Variants of a minibinder against a VOC domain-containing protein

Our target is a VOC domain-containing protein from Actinomycetes, or possibly one domain of it: MHSSLHPKLLVSDADAAITYYTRALDAVVDLRVADDDGSVTHAELSIGTATFALAHSVPEWGWRDPESIGGSPVLIMLTVPDPGATAAQMVRHGGELVIPVENRPYGRRQGRVRDPFGHLWVLGGEPR

We start from this 67-residue minibinder: SFVEFTKTSLKEFLEREAAEGGSEFAREALKLLAQVVDPDSPLTPEQKHDAYVAIALRAYEIILARQ

Predicted complex (target, then binder):
């Protein structure tokens, strides 16, 4: 038996977020759970072997997205083969570069991007 | 591989699972899904959301196990 962790990202527009992550992070939608009107209730996404879920915010349940709270209570650490290329792709599709991707003195190549929904992605990989 | 569920398509999937495989999960899930769609159910809107998603995730796992 082992533990696993699977975050569910809250966003202001789940269909727009799916479109963004598929284009910006090469995410694949594994499962889409829809309401009767065809809008997304819950989605499961993969980036390589990493997985996460997302859903639309529901303030009355305490499910608040980063835009509504003026920041994010979490940073998402994503390890990718080429964090510089990934950061550039995220920015091309509407993300904001917060910390440039550089070789860091602690032995990692790392940077940070804020996506259009306010989630913070720490992109890491091997030095170059 | 991609899977999409609505309440209707999930119900149809579970009905096939209950009939063809004799699945105890599918029979219990159909009972819960009936409460999800019933406006008179004692479930809260958040409980209905959680139930719907949980049934869909379990159904997805069954599909993956057959690939």

The site is mostly beta strand. The target's Val29 to Ala34 stretch pairs with a short strand near the binder's N terminus. The binder's third helix lies across the same stretch and reaches the target's Thr41, His42, Glu44, Trp61 and Trp63.

Nothing here is measured: structures and effects on binding are all computed predictions. At each step we edit the binder and compare it with the parent, meaning the best design so far.

Step 1. We begin in the binder's strand, with p.Val3Glu and p.Phe5Gln. Both original side chains rest on the target's Leu31, while their backbones hydrogen-bond to its Asp30, Arg32 and Ala34. Predicted affinity decreases sharply, and we keep the parent. The variant has no reliable placement on the target. Probably the polar replacements remove hydrophobic cover that supports the strand pairing, though we cannot separate their effects.

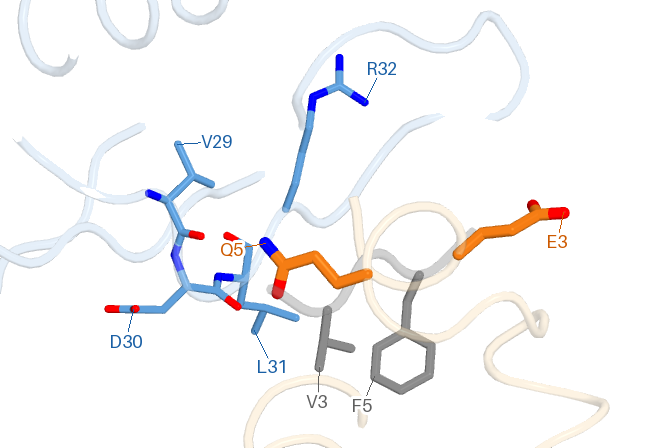
Here p.Val3Glu and p.Phe5Gln are overlaid on the parent's pose, with old side chains gray, new ones orange, and target Val29, Asp30, Leu31 and Arg32 blue. Throughout, dashed lines are the polar contacts of just the one model drawn; the description keeps to bonds found in a majority of the models.

Step 2. Next come p.Val3Ile and p.Pro45Arg. Val3 touches target Leu31, and Pro45, in the third helix, only grazes target Trp61. Predicted binding is about the same, so the parent stays. Ile3 keeps valine's contacts, while Arg45 lies against Trp61 and forms a salt bridge with target Glu60. Extra contacts, then, need not make a better design.

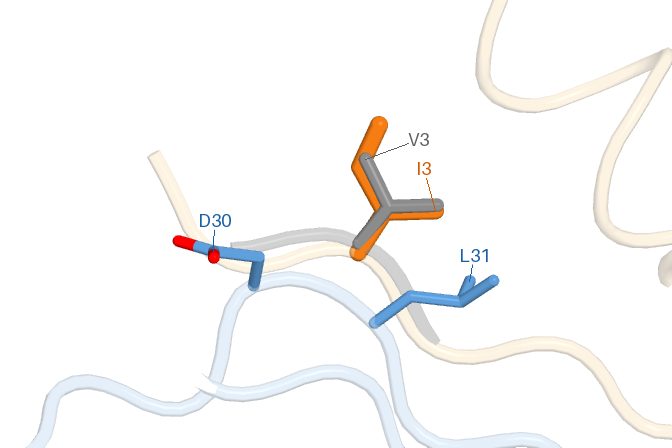
The edit p.Val3Ile is shown beside target Asp30 and Leu31.

Step 3. Now consider p.Tyr52Trp and p.Val53Phe, in the third helix. Tyr52 contacts target Val33 and hydrogen-bonds to the backbone of target Ala34; Val53 meets target His42. This is a far poorer predicted binder, and we set it aside. No dependable binding arrangement emerges. Both replacements are larger, so one or both may crowd the interface.

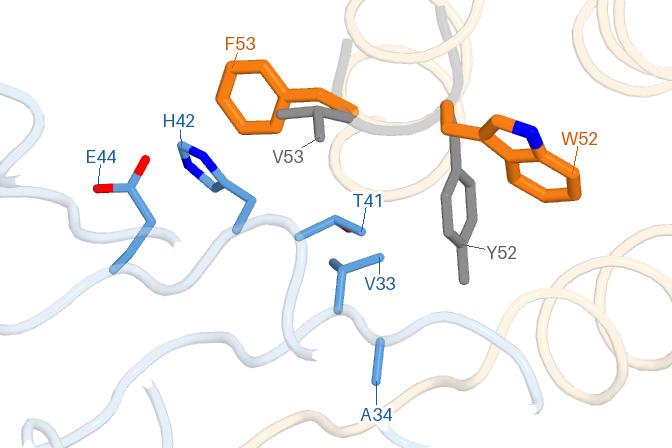
We see p.Tyr52Trp and p.Val53Phe with target Val33, Ala34, Thr41, His42 and Glu44.

Step 4. In the same helix we make p.His49Asp and p.Ala56Lys. His49 sits against the target's Thr41, Trp61 and Trp63, and Ala56 against its Val33. The pair is predicted to destabilize the complex severely and is dropped. The binder's position becomes uncertain. Each edit brings a charge to a largely nonpolar surface, and either could be responsible.

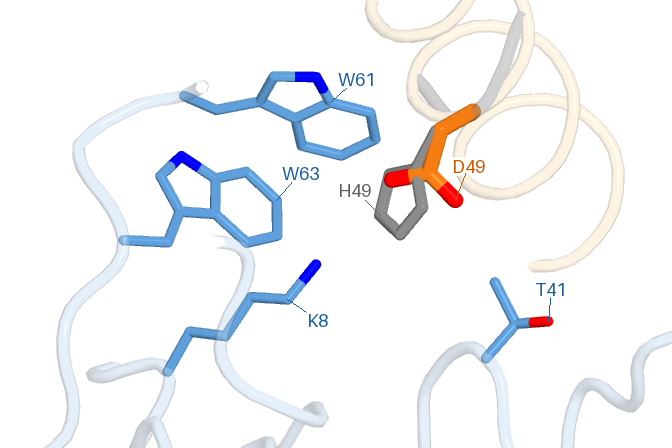
Overlaid on the parent's pose, p.His49Asp appears with target Lys8, Thr41, Trp61 and Trp63.

Step 5. Back in the strand, p.Glu4Asp shortens a side chain that lies along target Arg32 and forms a salt bridge with it. Predicted affinity holds roughly steady, and the parent remains. Asp4 preserves both interactions, suggesting that the flexible arginine accommodates either acid.

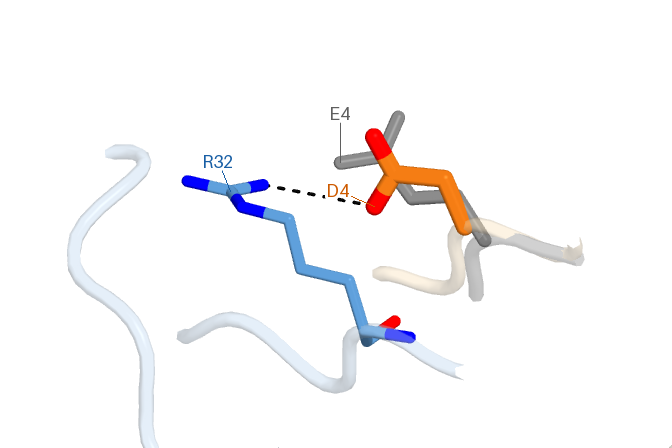
This view shows p.Glu4Asp next to target Arg32.

Step 6. Take p.Ala56Leu by itself, where the alanine's methyl group faces target Val33. The variant is predicted to bind much worse, so we keep alanine. No trustworthy complex is obtained. Leucine is hydrophobic, like its target neighbor, so size is the likely problem. That would also fit the lysine in step 4.

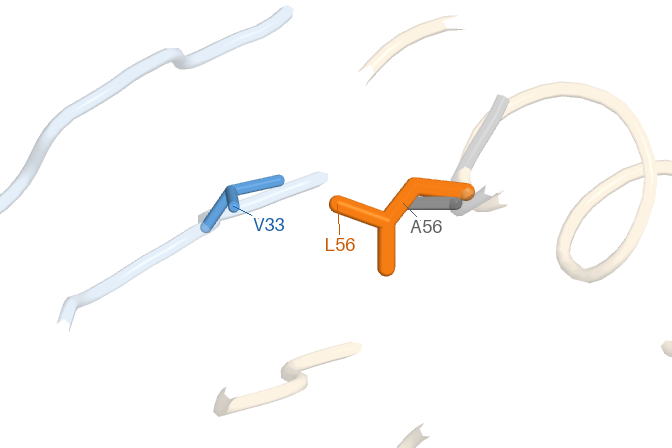
The edit p.Ala56Leu is drawn with target Val33.

Step 7. One helical turn along, p.Tyr60Met replaces a ring that leans on the target's Asp30 and Leu31. There is little change in predicted binding, and tyrosine stays. Met60 retains only the Leu31 contact, while binder Pro45 settles against target Trp61. Apparently a flexible hydrophobic side chain can stand in for this ring.

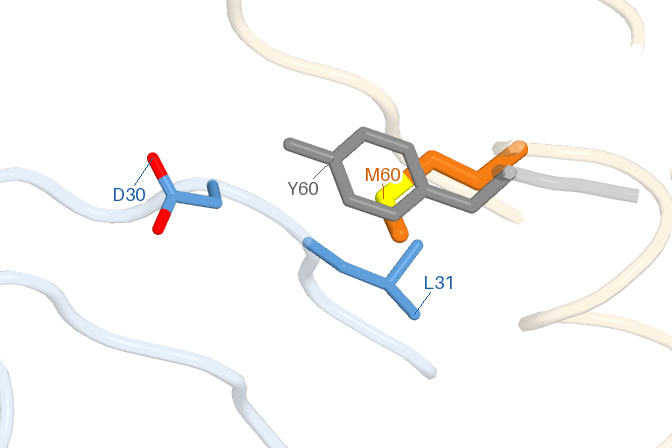
Target Asp30 and Leu31 are shown around p.Tyr60Met.

Step 8. We combine p.Phe5Gly with p.Pro45Tyr. Phe5 covers target Leu31 and joins the strand pairing; Pro45 just brushes target Trp61. Predicted affinity decreases steeply, and neither edit is kept. The variant cannot be placed with confidence. Glycine removes the ring and may loosen the strand, which would agree with step 1, but the tyrosine could also contribute.

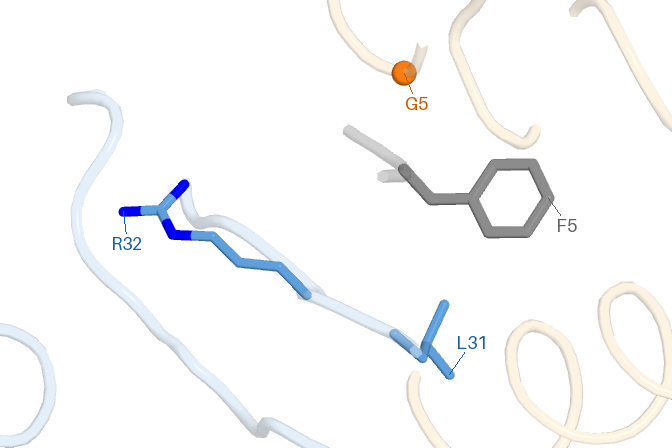
Here p.Phe5Gly is superimposed on the parent's pose, near target Leu31 and Arg32.

Step 9. With p.Glu46Pro we change a residue near the start of the third helix that contacts target Trp61. The result is a comparable predicted binder, leaving the parent in place. Pro46 still meets Trp61, and binder Pro45 now rests there too. Proline is probably tolerated because a helix's first turn does not need its backbone NH groups for helical hydrogen bonds.

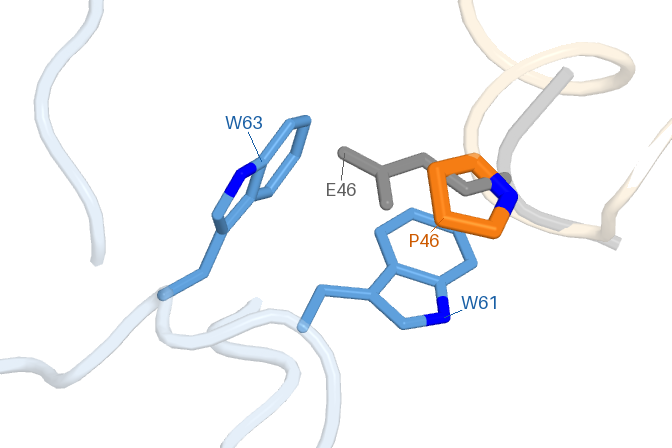
We see p.Glu46Pro alongside target Trp61 and Trp63.

Step 10. At the same position, p.Glu46Gln exchanges the acid touching target Trp61 for an amide. Predicted affinity increases, and this becomes the parent. Gln46 makes the same contact, so the contacts do not explain the gain. A neutral amide may suit the indole ring better, although proline shows that losing the charge is not sufficient.

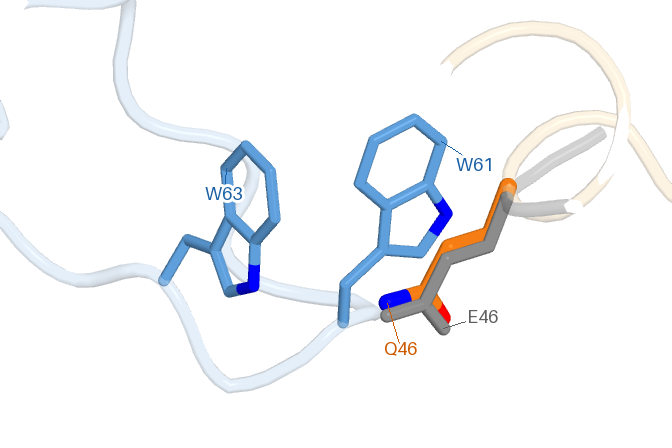
The edit p.Glu46Gln appears with target Trp61 and Trp63.

Step 11. Now we pair p.Thr8Ser with the reversal p.Gln46Glu. Thr8, in the binder's first helix, has no persistent target contact, and Gln46 lies against target Trp61. The variant is predicted to bind about equally well, so the parent keeps Thr8 and Gln46. Ser8 finds no steady partner, and Glu46 still touches Trp61. Either serine offsets the reversal, or glutamine's advantage is less secure than step 10 suggests.

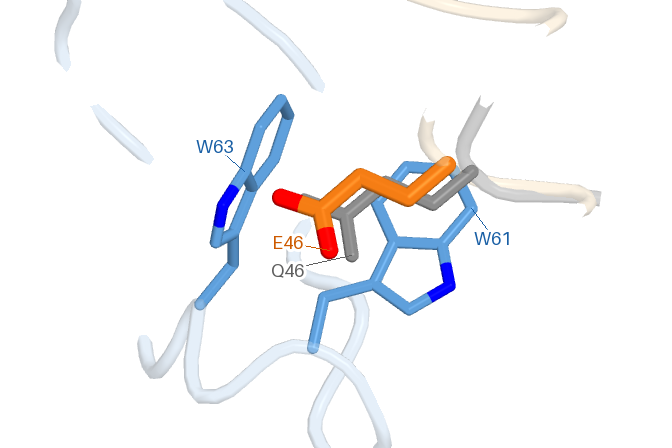
This close-up shows p.Gln46Glu with target Trp61 and Trp63.

Step 12. At the N terminus we try p.Ser1Tyr and p.Val3Tyr. Ser1 skims target Asp30, and Val3 contacts target Leu31 from the paired strand. Predicted affinity is essentially unchanged, and neither edit carries forward. Tyr1 stays peripheral; Tyr3 keeps the backbone bonds but loses Leu31. Binder Tyr60 gains a hydrogen bond to the Asp30 backbone, which may compensate.

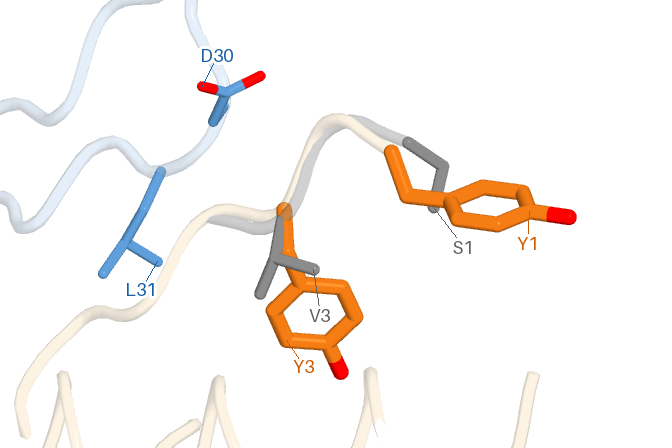
Both p.Ser1Tyr and p.Val3Tyr are drawn with target Asp30 and Leu31.

Step 13. Next are p.Ser1Arg and p.Tyr52His. Ser1 hardly reaches target Asp30, while Tyr52 touches the target's Val33 and hydrogen-bonds to its Ala34 backbone. Together they are predicted to stabilize the complex, giving us a new parent. Arg1 only brushes Asp30, His52 keeps Val33 without the hydrogen bond, and binder Phe5 loses contact with target Leu31. Meanwhile, binder Lys7 and Thr8 gain hydrogen bonds to target Asp36. Those bonds, or a positive charge near Asp30, may explain the gain, but we cannot credit either edit alone.

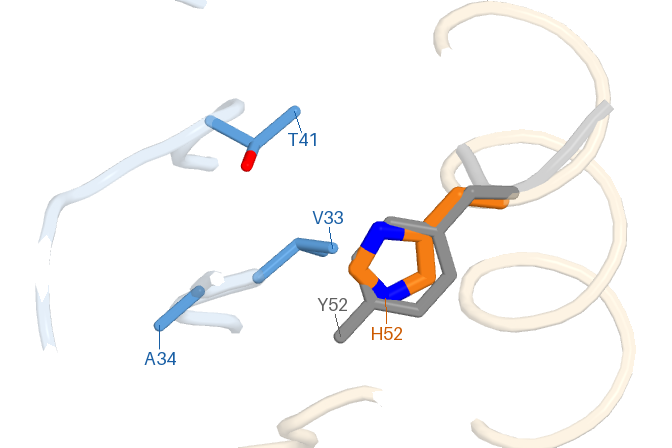
The edit p.Tyr52His is shown among target Val33, Ala34 and Thr41.

Step 14. We turn to p.Glu4Leu, replacing the salt-bridge partner of target Arg32. Predicted binding stays about level, and we retain glutamate. Leu4 still lies along the arginine, without the charge pair. So the salt bridge seems dispensable, perhaps because nonpolar contact substitutes for it.

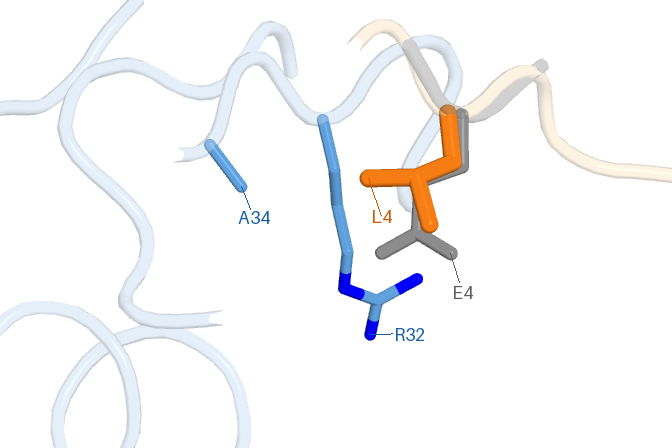
Here is p.Glu4Leu beside target Arg32 and Ala34.

Step 15. Consider p.Lys7Pro with p.His52Tyr. Lys7, in the first helix, makes a salt bridge with target Asp35 and a backbone hydrogen bond to target Asp36; His52 contacts target Val33. This is a better predicted binder, and both edits enter the parent. Pro7 rests against Asp36, although the polar contacts from binder positions 7 and 8 disappear. Tyr52 recovers its bond to target Ala34, and binder Phe5 returns to target Leu31. Proline may stiffen the start of the helix while tyrosine restores an anchor, but their contributions are not isolated.

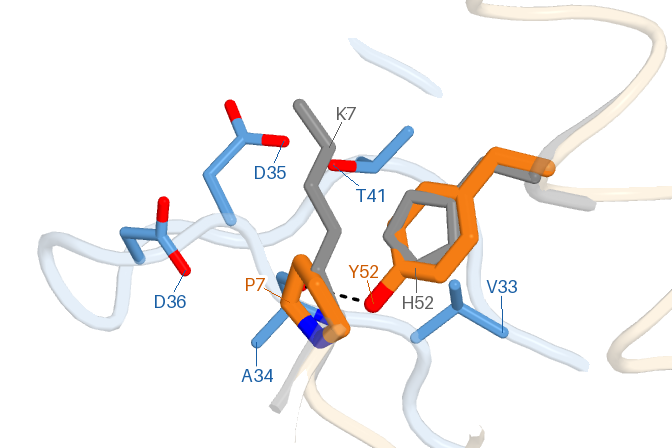
We see p.Lys7Pro and p.His52Tyr with target Val33, Ala34, Asp35, Asp36 and Thr41.

Step 16. Now we make p.Glu4Trp and p.Gln46Ile. Glu4 pairs with target Arg32, and Gln46 meets target Trp61. Predicted affinity decreases greatly, so the parent stands. Both new residues still touch those partners, and the salt bridge is lost. Since leucine tolerates that loss, the contacts leave the drop unexplained. Tryptophan's bulk or isoleucine's branching within a helix could be the cause.

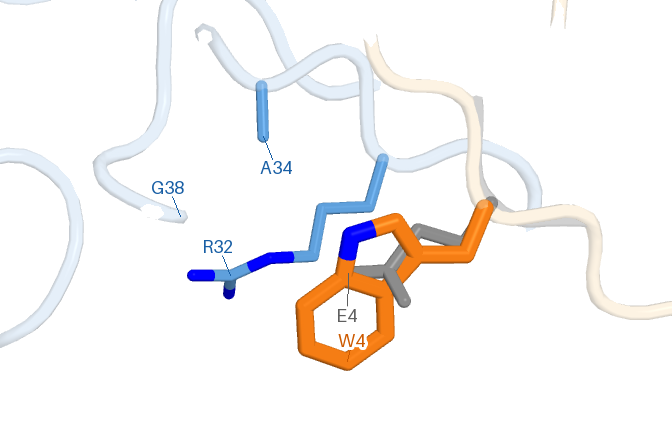
The edit p.Glu4Trp is drawn near target Arg32, Ala34 and Gly38.

Step 17. We combine p.Val3Ile with p.Leu57Tyr. Both original residues contact target Leu31, and Leu57, in the third helix, also reaches target Glu44. The variant is predicted to bind worse and is not kept. Ile3 preserves valine's contacts, but Tyr57 retains only Glu44, and binder Tyr60 loses its hydrogen bond to the target's Asp30 backbone. Given step 2, suspicion falls on Tyr57, which may fit poorly beside Leu31.

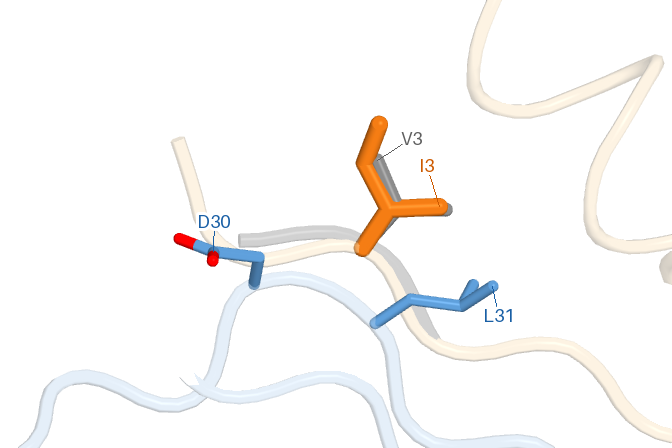
This view shows p.Val3Ile with target Asp30 and Leu31.

The best design overall comes from step 15 and differs from the start by p.Ser1Arg, p.Lys7Pro and p.Glu46Gln. It is a far better predicted binder than the start, with a confidently modelled interface. Its sequence is: RFVEFTPTSLKEFLEREAAEGGSEFAREALKLLAQVVDPDSPLTPQQKHDAYVAIALRAYEIILARQ

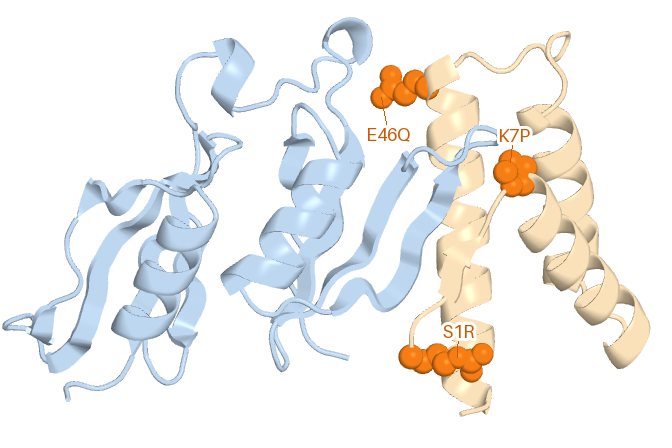
The whole final complex shows the target in pale blue, the binder in pale orange, and side chains that differ from the start as orange spheres.

So what does this target want? The predictions favor a binder strand whose positions 3 and 5 pair with the backbone of target Asp30, Arg32 and Ala34. Binder Phe2 rests on the target's Val29 and Arg32, while binder Val3, Phe5, Leu57 and Tyr60 surround its Leu31. There is some freedom here: position 3 appears to accept isoleucine or tyrosine, position 4 aspartate or leucine, and position 60 methionine.

Along the third helix, they favor a small Ala56 against target Val33, Val53 against target His42, and His49 against the target's tryptophans. Tyr52 adds a hydrogen bond, though histidine is workable there. At the margins, the best predicted combination has Arg1, Pro7 and a neutral Gln46, with the first two never tested alone and some doubt about the third.

The clearest thing to avoid is bulk at binder position 56. From paired edits, the predictions also caution against polar replacements at 3 and 5, glycine at 5, charges at 49 and 56, larger aromatics at 52, 53 and 57, and tryptophan at 4 combined with isoleucine at 46.